The target is glutathione peroxidase.

Target sequence: MPTLPPLKVKRADGSQMDLAECRGKLLLLVNTASECGYTRQYAGLQELHEMFGPDRLVVLAFPCNQFGNQEPGSEAEIAAFCESRFAIRFPLMAKVDVNGPDADPLWRWLTLADSEWPQPVKWNFTKFLLDRQGRLVKRYEPVVEPWEIAEDIRALLPAR

Starting minibinder sequence: RKLDREALRKFQRFLFRAGFRALRANDGFDPGDVDDFFEELRKYVKALRKTYGDPDDLIIRFAAKFVARFRERIRRRDRRR

All structures and effects described here come from computational prediction, and real binding may differ.

## Variant 1: position 12

Leucine in place of Gln12, on the binder's first helix, made predicted binding much weaker than in the parent (the best design so far, here the starting one). Gln12 had rested against the target's Trp147. Leucine is normally a reasonable neighbour for an aromatic ring, yet the variant could not be placed reliably on the target, so the added hydrophobicity brought no evident benefit.

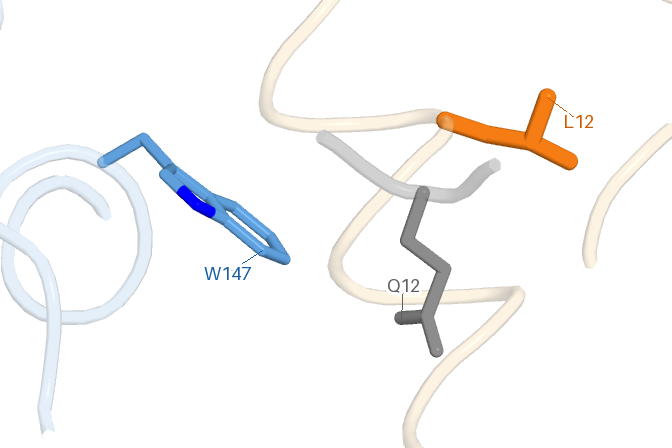
Leucine (orange) in place of Gln12 (gray), overlaid on the parent's pose beside the target's Trp147 (blue). In every panel, a dashed line is a polar contact in that particular model; only those that persist from model to model count as bonds in the text.

## Variant 2: position 37

With isoleucine in place of Phe37, on the second helix, predicted binding was far weaker. The phenylalanine had lain against the target's Met51, and without it no dependable binding position emerged. Methionine sits well against aromatic rings, and a shorter, branched side chain may not reach it in the same way.

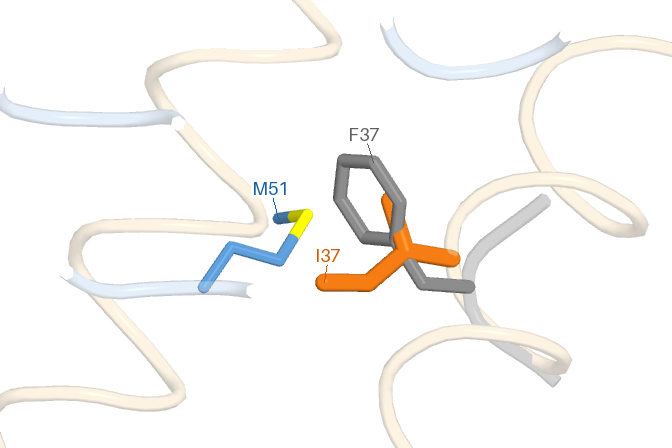
Isoleucine in place of Phe37, with the target's Met51.

## Variant 3: position 35

Histidine in place of Asp35 also weakened predicted binding greatly. This second-helix aspartate had formed a salt bridge with the target's Arg154. Histidine carries no negative charge to pair with arginine, which may be why the modelled complex became uncertain.

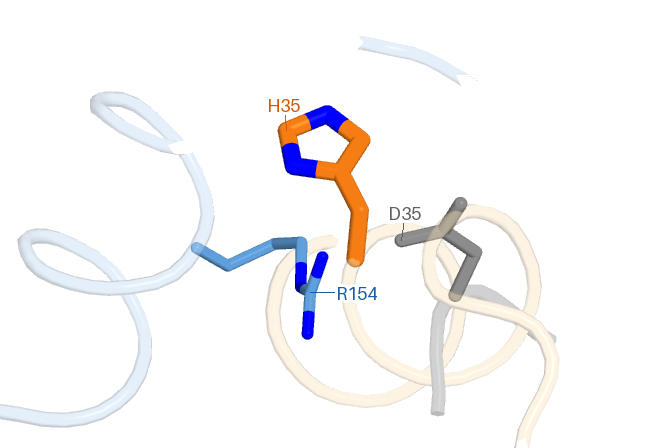
Histidine in place of Asp35, with the target's Arg154.

## Variant 4: positions 12 and 13

Leucine in place of Gln12 together with glutamine in place of Arg13 gave weaker predicted binding. Both new side chains still touched the target's Trp147, but neutral glutamine could not keep the arginine's salt bridge to Glu145. Elsewhere, the binder's Phe29 gained contact with the target's Glu50, while its Arg77 came near the target's like-charged Arg160. The lost bridge and possible repulsion could account for the decline, but the contacts do not explain why this pair fared less badly than Leu12 alone.

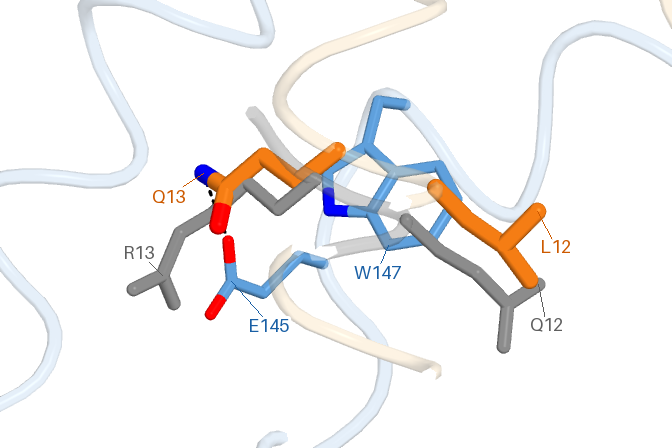
Leucine in place of Gln12 and glutamine in place of Arg13, with the target's Glu145 and Trp147.

## Variant 5: position 20

Leucine in place of Phe20 left predicted binding much weaker. From the first helix, the ring had covered the target's Glu47, Glu50 and Met51. Leucine is still hydrophobic but lacks that broad, flat face, and the variant found no well-defined place on the target.

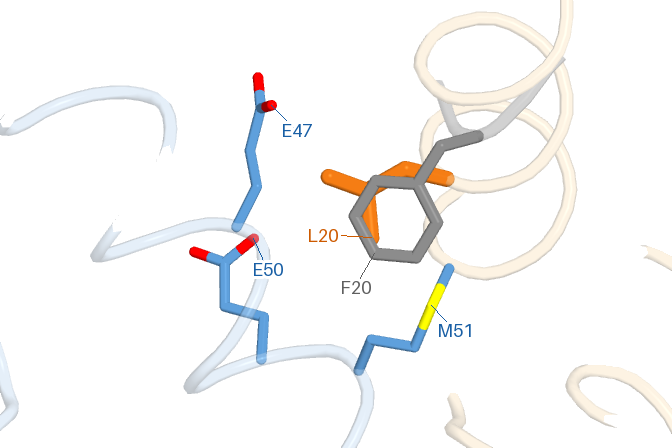
Leucine in place of Phe20, with the target's Glu47, Glu50 and Met51.

## Variant 6: position 20

With arginine in place of Phe20, predicted binding again became far weaker. A positive charge might seem suited to the target's Glu47 and Glu50, but no trustworthy arrangement resulted. Taken with the leucine swap, this suggests that the phenyl ring's fit over these residues and Met51 mattered more than a possible salt bridge.

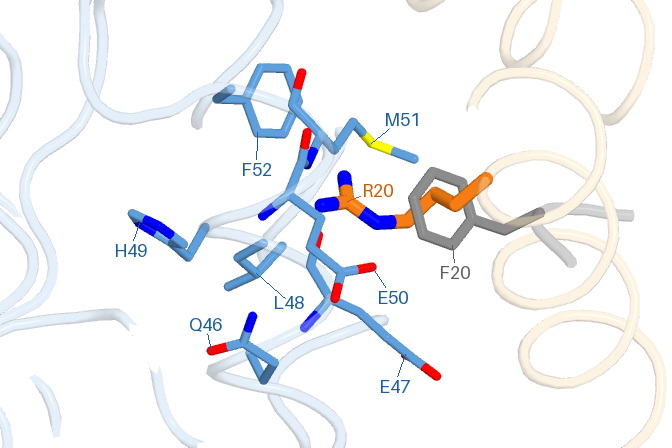
Arginine in place of Phe20, overlaid on the parent's pose near the target's Glu47, Glu50 and Met51.

## Variant 7: position 13

Isoleucine in place of Arg13 produced much weaker predicted binding. The arginine had reached the target's Glu145 while lying along Trp147. Isoleucine offers neither the charge nor the long, flexible chain, and its branching near the backbone may suit the site poorly. The binder's position became uncertain.

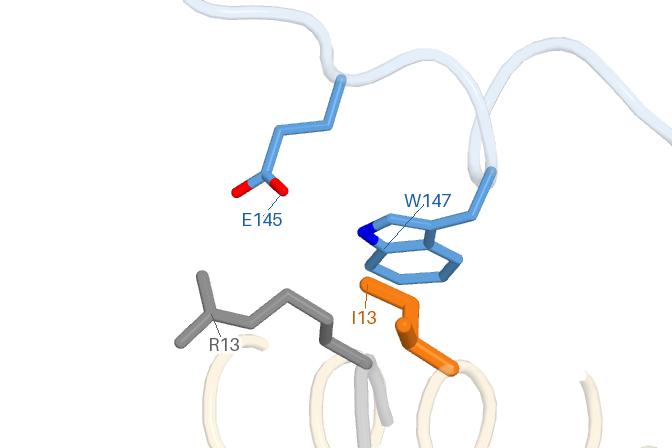
Isoleucine in place of Arg13, overlaid on the parent's pose with the target's Glu145 and Trp147.

## Variant 8: positions 13 and 24

This variant had tyrosine in place of both Arg13 and Arg24, and its predicted binding was far weaker. These first-helix arginines had paired with the target's Glu145 and Glu50, respectively. Tyrosine can donate a hydrogen bond but cannot replace a positive charge. The complex lost its definition, though neither swap can be blamed separately.

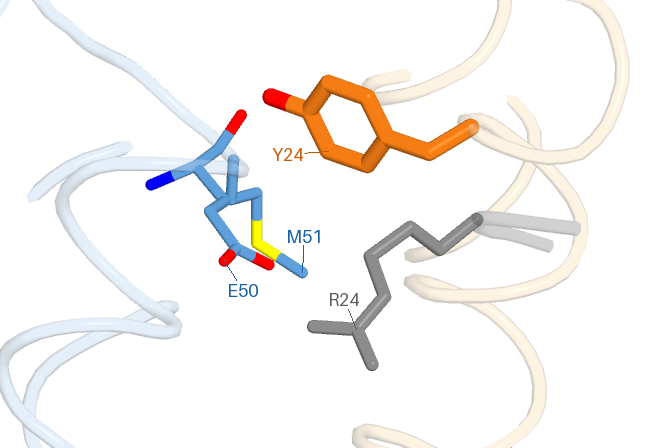
Tyrosine in place of Arg24, overlaid on the parent's pose with the target's Glu50 and Met51.

## Variant 9: positions 16 and 38

Asparagine in place of Phe16, combined with tyrosine in place of Phe38, made predicted binding much weaker. Phe16, on the first helix, had touched the target's Met51, Trp147 and Ala150. Phe38, on the second, had nestled among Met51, Phe52, Ala150, Glu151 and Arg154. Both swaps brought polar groups to a largely nonpolar patch, and either could explain the lack of a reliable fit.

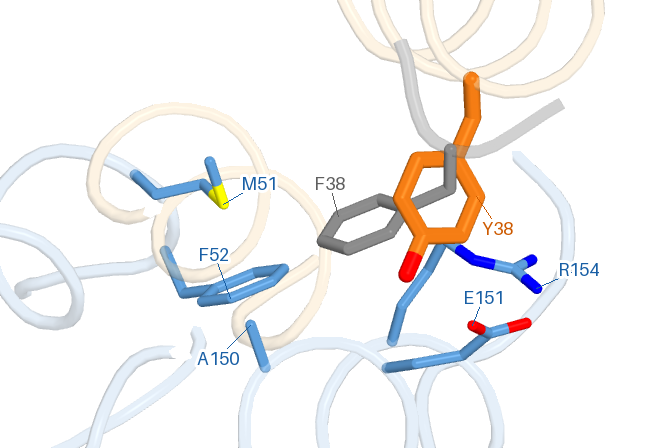
Tyrosine in place of Phe38, overlaid on the parent's pose with the target's Met51, Phe52, Ala150, Glu151 and Arg154.

## Variant 10: position 79

Alanine in place of Arg79 made predicted binding stronger. This position, on the third helix near the end of the binder, had no lasting contact with the target before or after. Elsewhere, the binder's Phe29 gained contact with the target's Glu50, and its Asp35 settled against Arg154. Removing a charge from the arginine-rich tail may have helped indirectly, but the contacts give no clear cause. This variant became the parent.

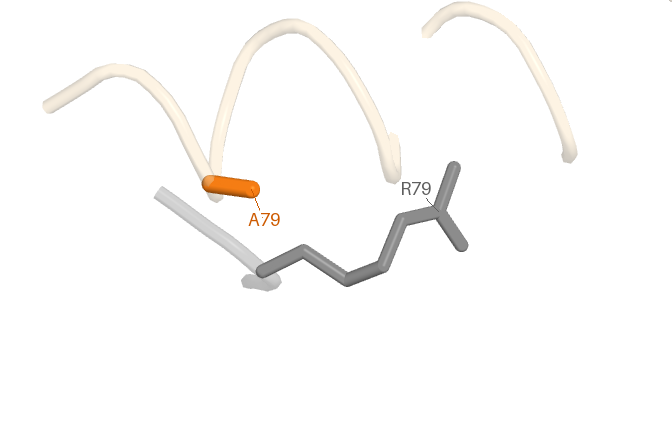
Alanine in place of Arg79, with the earlier binder overlaid on the new pose and no target residue near enough to show.

## Variant 11: positions 13 and 38

With alanine in place of Arg13 and tryptophan in place of Phe38, predicted binding was far weaker than in the new parent. There, Arg13 had leaned on the target's Trp147 without a salt bridge, and alanine is probably too short to do the same. Tryptophan may also have been too bulky for the space around the target's Met51, Phe52 and Ala150. No reliable complex emerged, and the two effects cannot be separated.

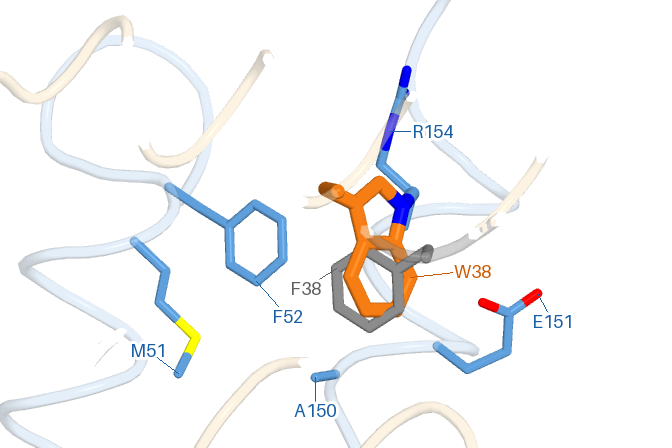
Tryptophan in place of Phe38, with the target's Met51, Phe52, Ala150, Glu151 and Arg154.

## Variant 12: positions 20 and 24

Tyrosine in place of both Phe20 and Arg24 gave much weaker predicted binding. Position 20 kept a ring but added a hydroxyl where it had met the target's Glu47, Glu50 and Met51. Position 24 lost the charge that had paired with Glu50. Either change might have unsettled the binder's placement, so this does not show how Tyr20 would fare alone.

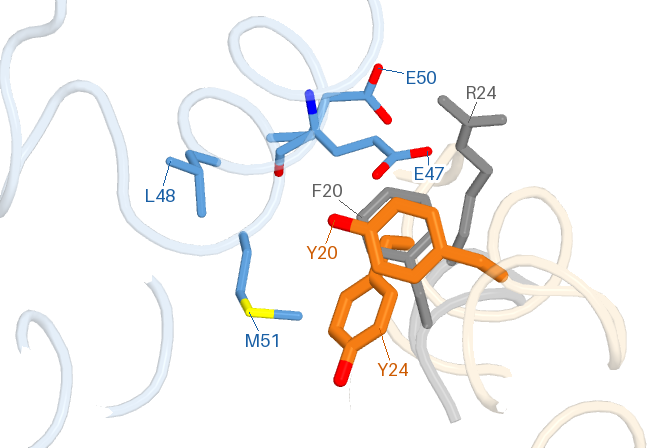
Tyrosine in place of Phe20 and Arg24, overlaid on the parent's pose near the target's Glu47, Glu50 and Met51.

## Variant 13: position 29

Predicted binding was weaker with isoleucine in place of Phe29. From the loop between the first two helices, the ring had touched the target's Glu50 and Met51, whereas isoleucine reached only Glu50. The binder's Arg17 gained close contact with the target's Glu47, and its Asp35 no longer rested against Arg154. As at position 37, a ring seemed the better partner for Met51.

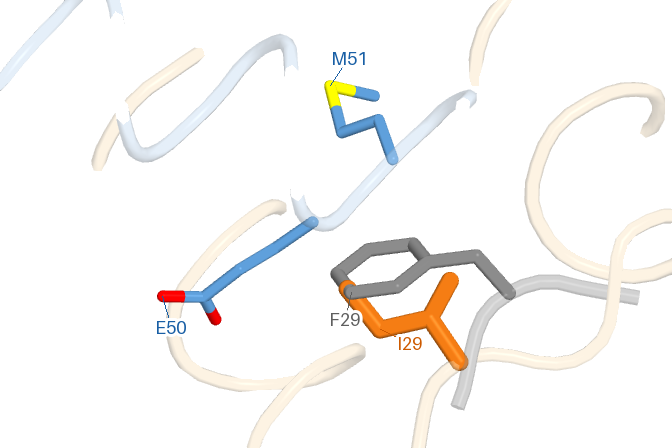
Isoleucine in place of Phe29, with the target's Glu50 and Met51.

## Variant 14: positions 9 and 12

Lysine in place of Arg9, along with leucine in place of Gln12, left predicted binding far weaker. Arg9, on the first helix, had bridged the target's Glu145 and Glu148 and, like Gln12, touched Trp147. Lysine keeps the charge but lacks arginine's broad hydrogen-bonding tip. However, Leu12 alone had already been enough to leave the binding position uncertain, so lysine's share is unknown.

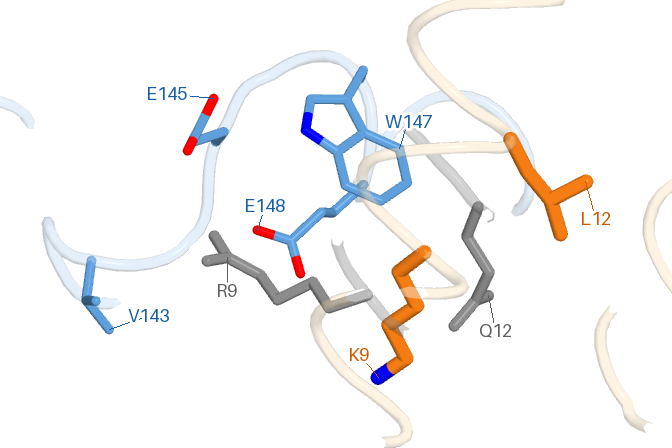
Lysine in place of Arg9 and leucine in place of Gln12, overlaid on the parent's pose with the target's Val143, Glu145, Trp147 and Glu148.

## Variant 15: positions 24 and 38

Asparagine in place of Arg24 and tyrosine in place of Phe38 together weakened predicted binding sharply. Short, neutral asparagine could not reproduce the salt bridge to the target's Glu50, and tyrosine's hydroxyl may have fitted poorly near its Met51 and Phe52. The complex was again poorly defined, with neither swap tested alone.

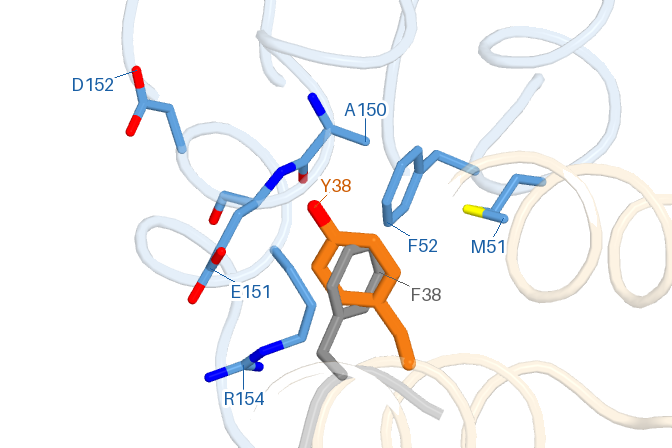
Tyrosine in place of Phe38, overlaid on the parent's pose near the target's Met51, Phe52, Ala150, Glu151 and Arg154.

## Variant 16: positions 17 and 45

With tyrosine in place of Arg17 and lysine in place of Val45, predicted binding was stronger. Arg17, on the first helix, had formed a salt bridge with the target's Glu47. Tyrosine hydrogen-bonded to that glutamate instead and lay against both it and Trp147. On the second helix, Val45 had made no lasting target contact, but the longer, positive lysine formed a salt bridge with Glu151, while the binder's Arg42 lost its own.

The binder's Asp35 also gained a salt bridge to the target's Arg56, and its Leu41 met Glu151, although Phe20 lost touch with Glu50. Both swaps plausibly helped, but neither can take the credit alone. Both were carried forward with Ala79 as the new parent.

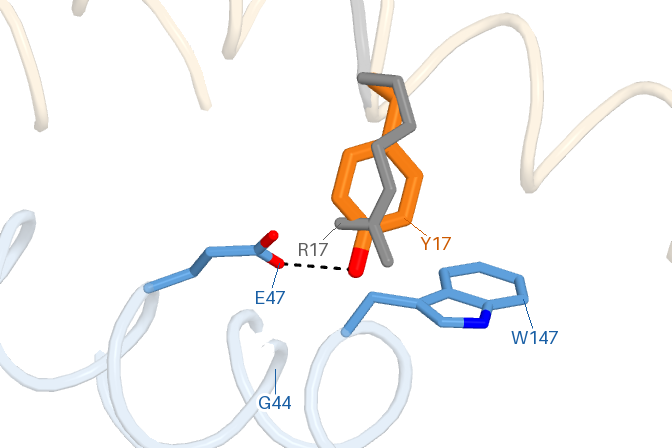
Tyrosine in place of Arg17, with the target's Gly44, Glu47 and Trp147.

## Variant 17: positions 16 and 37

Isoleucine in place of Phe16 and valine in place of Phe37 made predicted binding much weaker. In the parent, Phe16 had rested on the target's Trp147 and Ala150, and Phe37 on Met51. The smaller, branched replacements probably left gaps, and no dependable fit remained. This agreed with the earlier isoleucine swap at position 37, but left the separate cost at position 16 unknown.

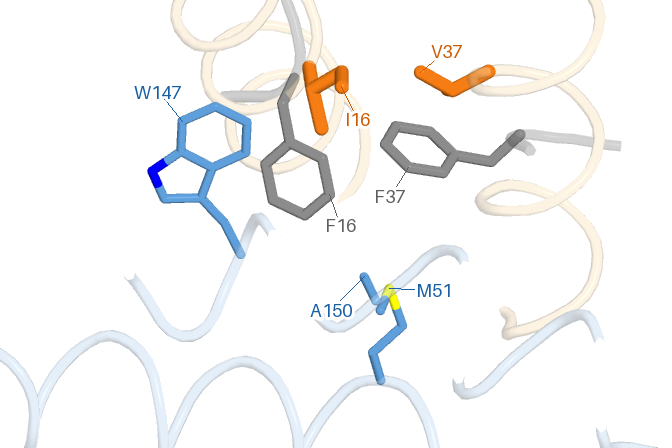
Isoleucine in place of Phe16 and valine in place of Phe37, with the target's Met51, Trp147 and Ala150.

## The final design and what the target favors

The best design was variant 16, carrying Tyr17, Lys45 and Ala79. Its predicted binding was far stronger than that of the starting design, and its interface was modelled with confidence.

Final sequence: RKLDREALRKFQRFLFYAGFRALRANDGFDPGDVDDFFEELRKYKKALRKTYGDPDDLIIRFAAKFVARFRERIRRRDARR

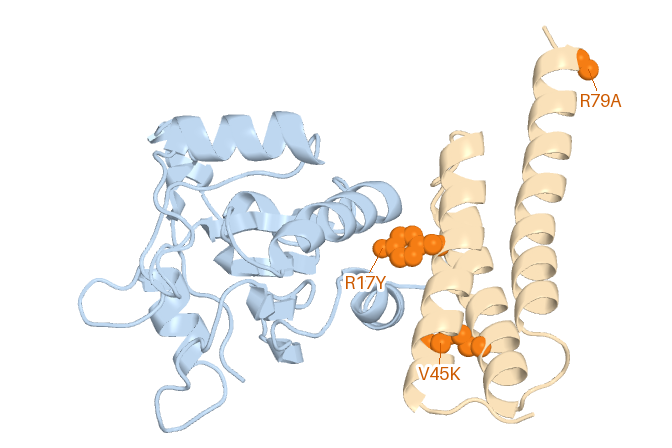
The final complex, with the target in pale blue, the binder in pale orange and the side chains changed from the start as orange spheres.

The predictions favored aromatic rings over the target's Met51, Phe52, Trp147 and Ala150. Single swaps supported keeping the binder's Phe20, Phe29 and Phe37 around Met51. Phe16 and Phe38 also looked worth keeping, though they were changed only alongside other residues. Near the target's Trp147, the best design retained Gln12 and Arg13 and added Tyr17, whose hydroxyl suited the neighbouring Glu47.

Around this patch, the predictions favored complementary charges. The binder's Arg9 paired with the target's Glu145 and Glu148, Arg13 with Glu145, Arg24 with Glu50, and Lys45 with Glu151, while its Asp35 met the target's Arg56 and Arg154. Away from the interface, alanine was preferred to arginine at binder position 79.

The changes to avoid, on these predictions, were smaller aliphatic side chains in place of the interface phenylalanines, arginine at position 20, leucine at 12, isoleucine at 13 and histidine at 35. Enlarging Phe38 or removing the charge at position 24 also appeared only in variants with much weaker predicted binding.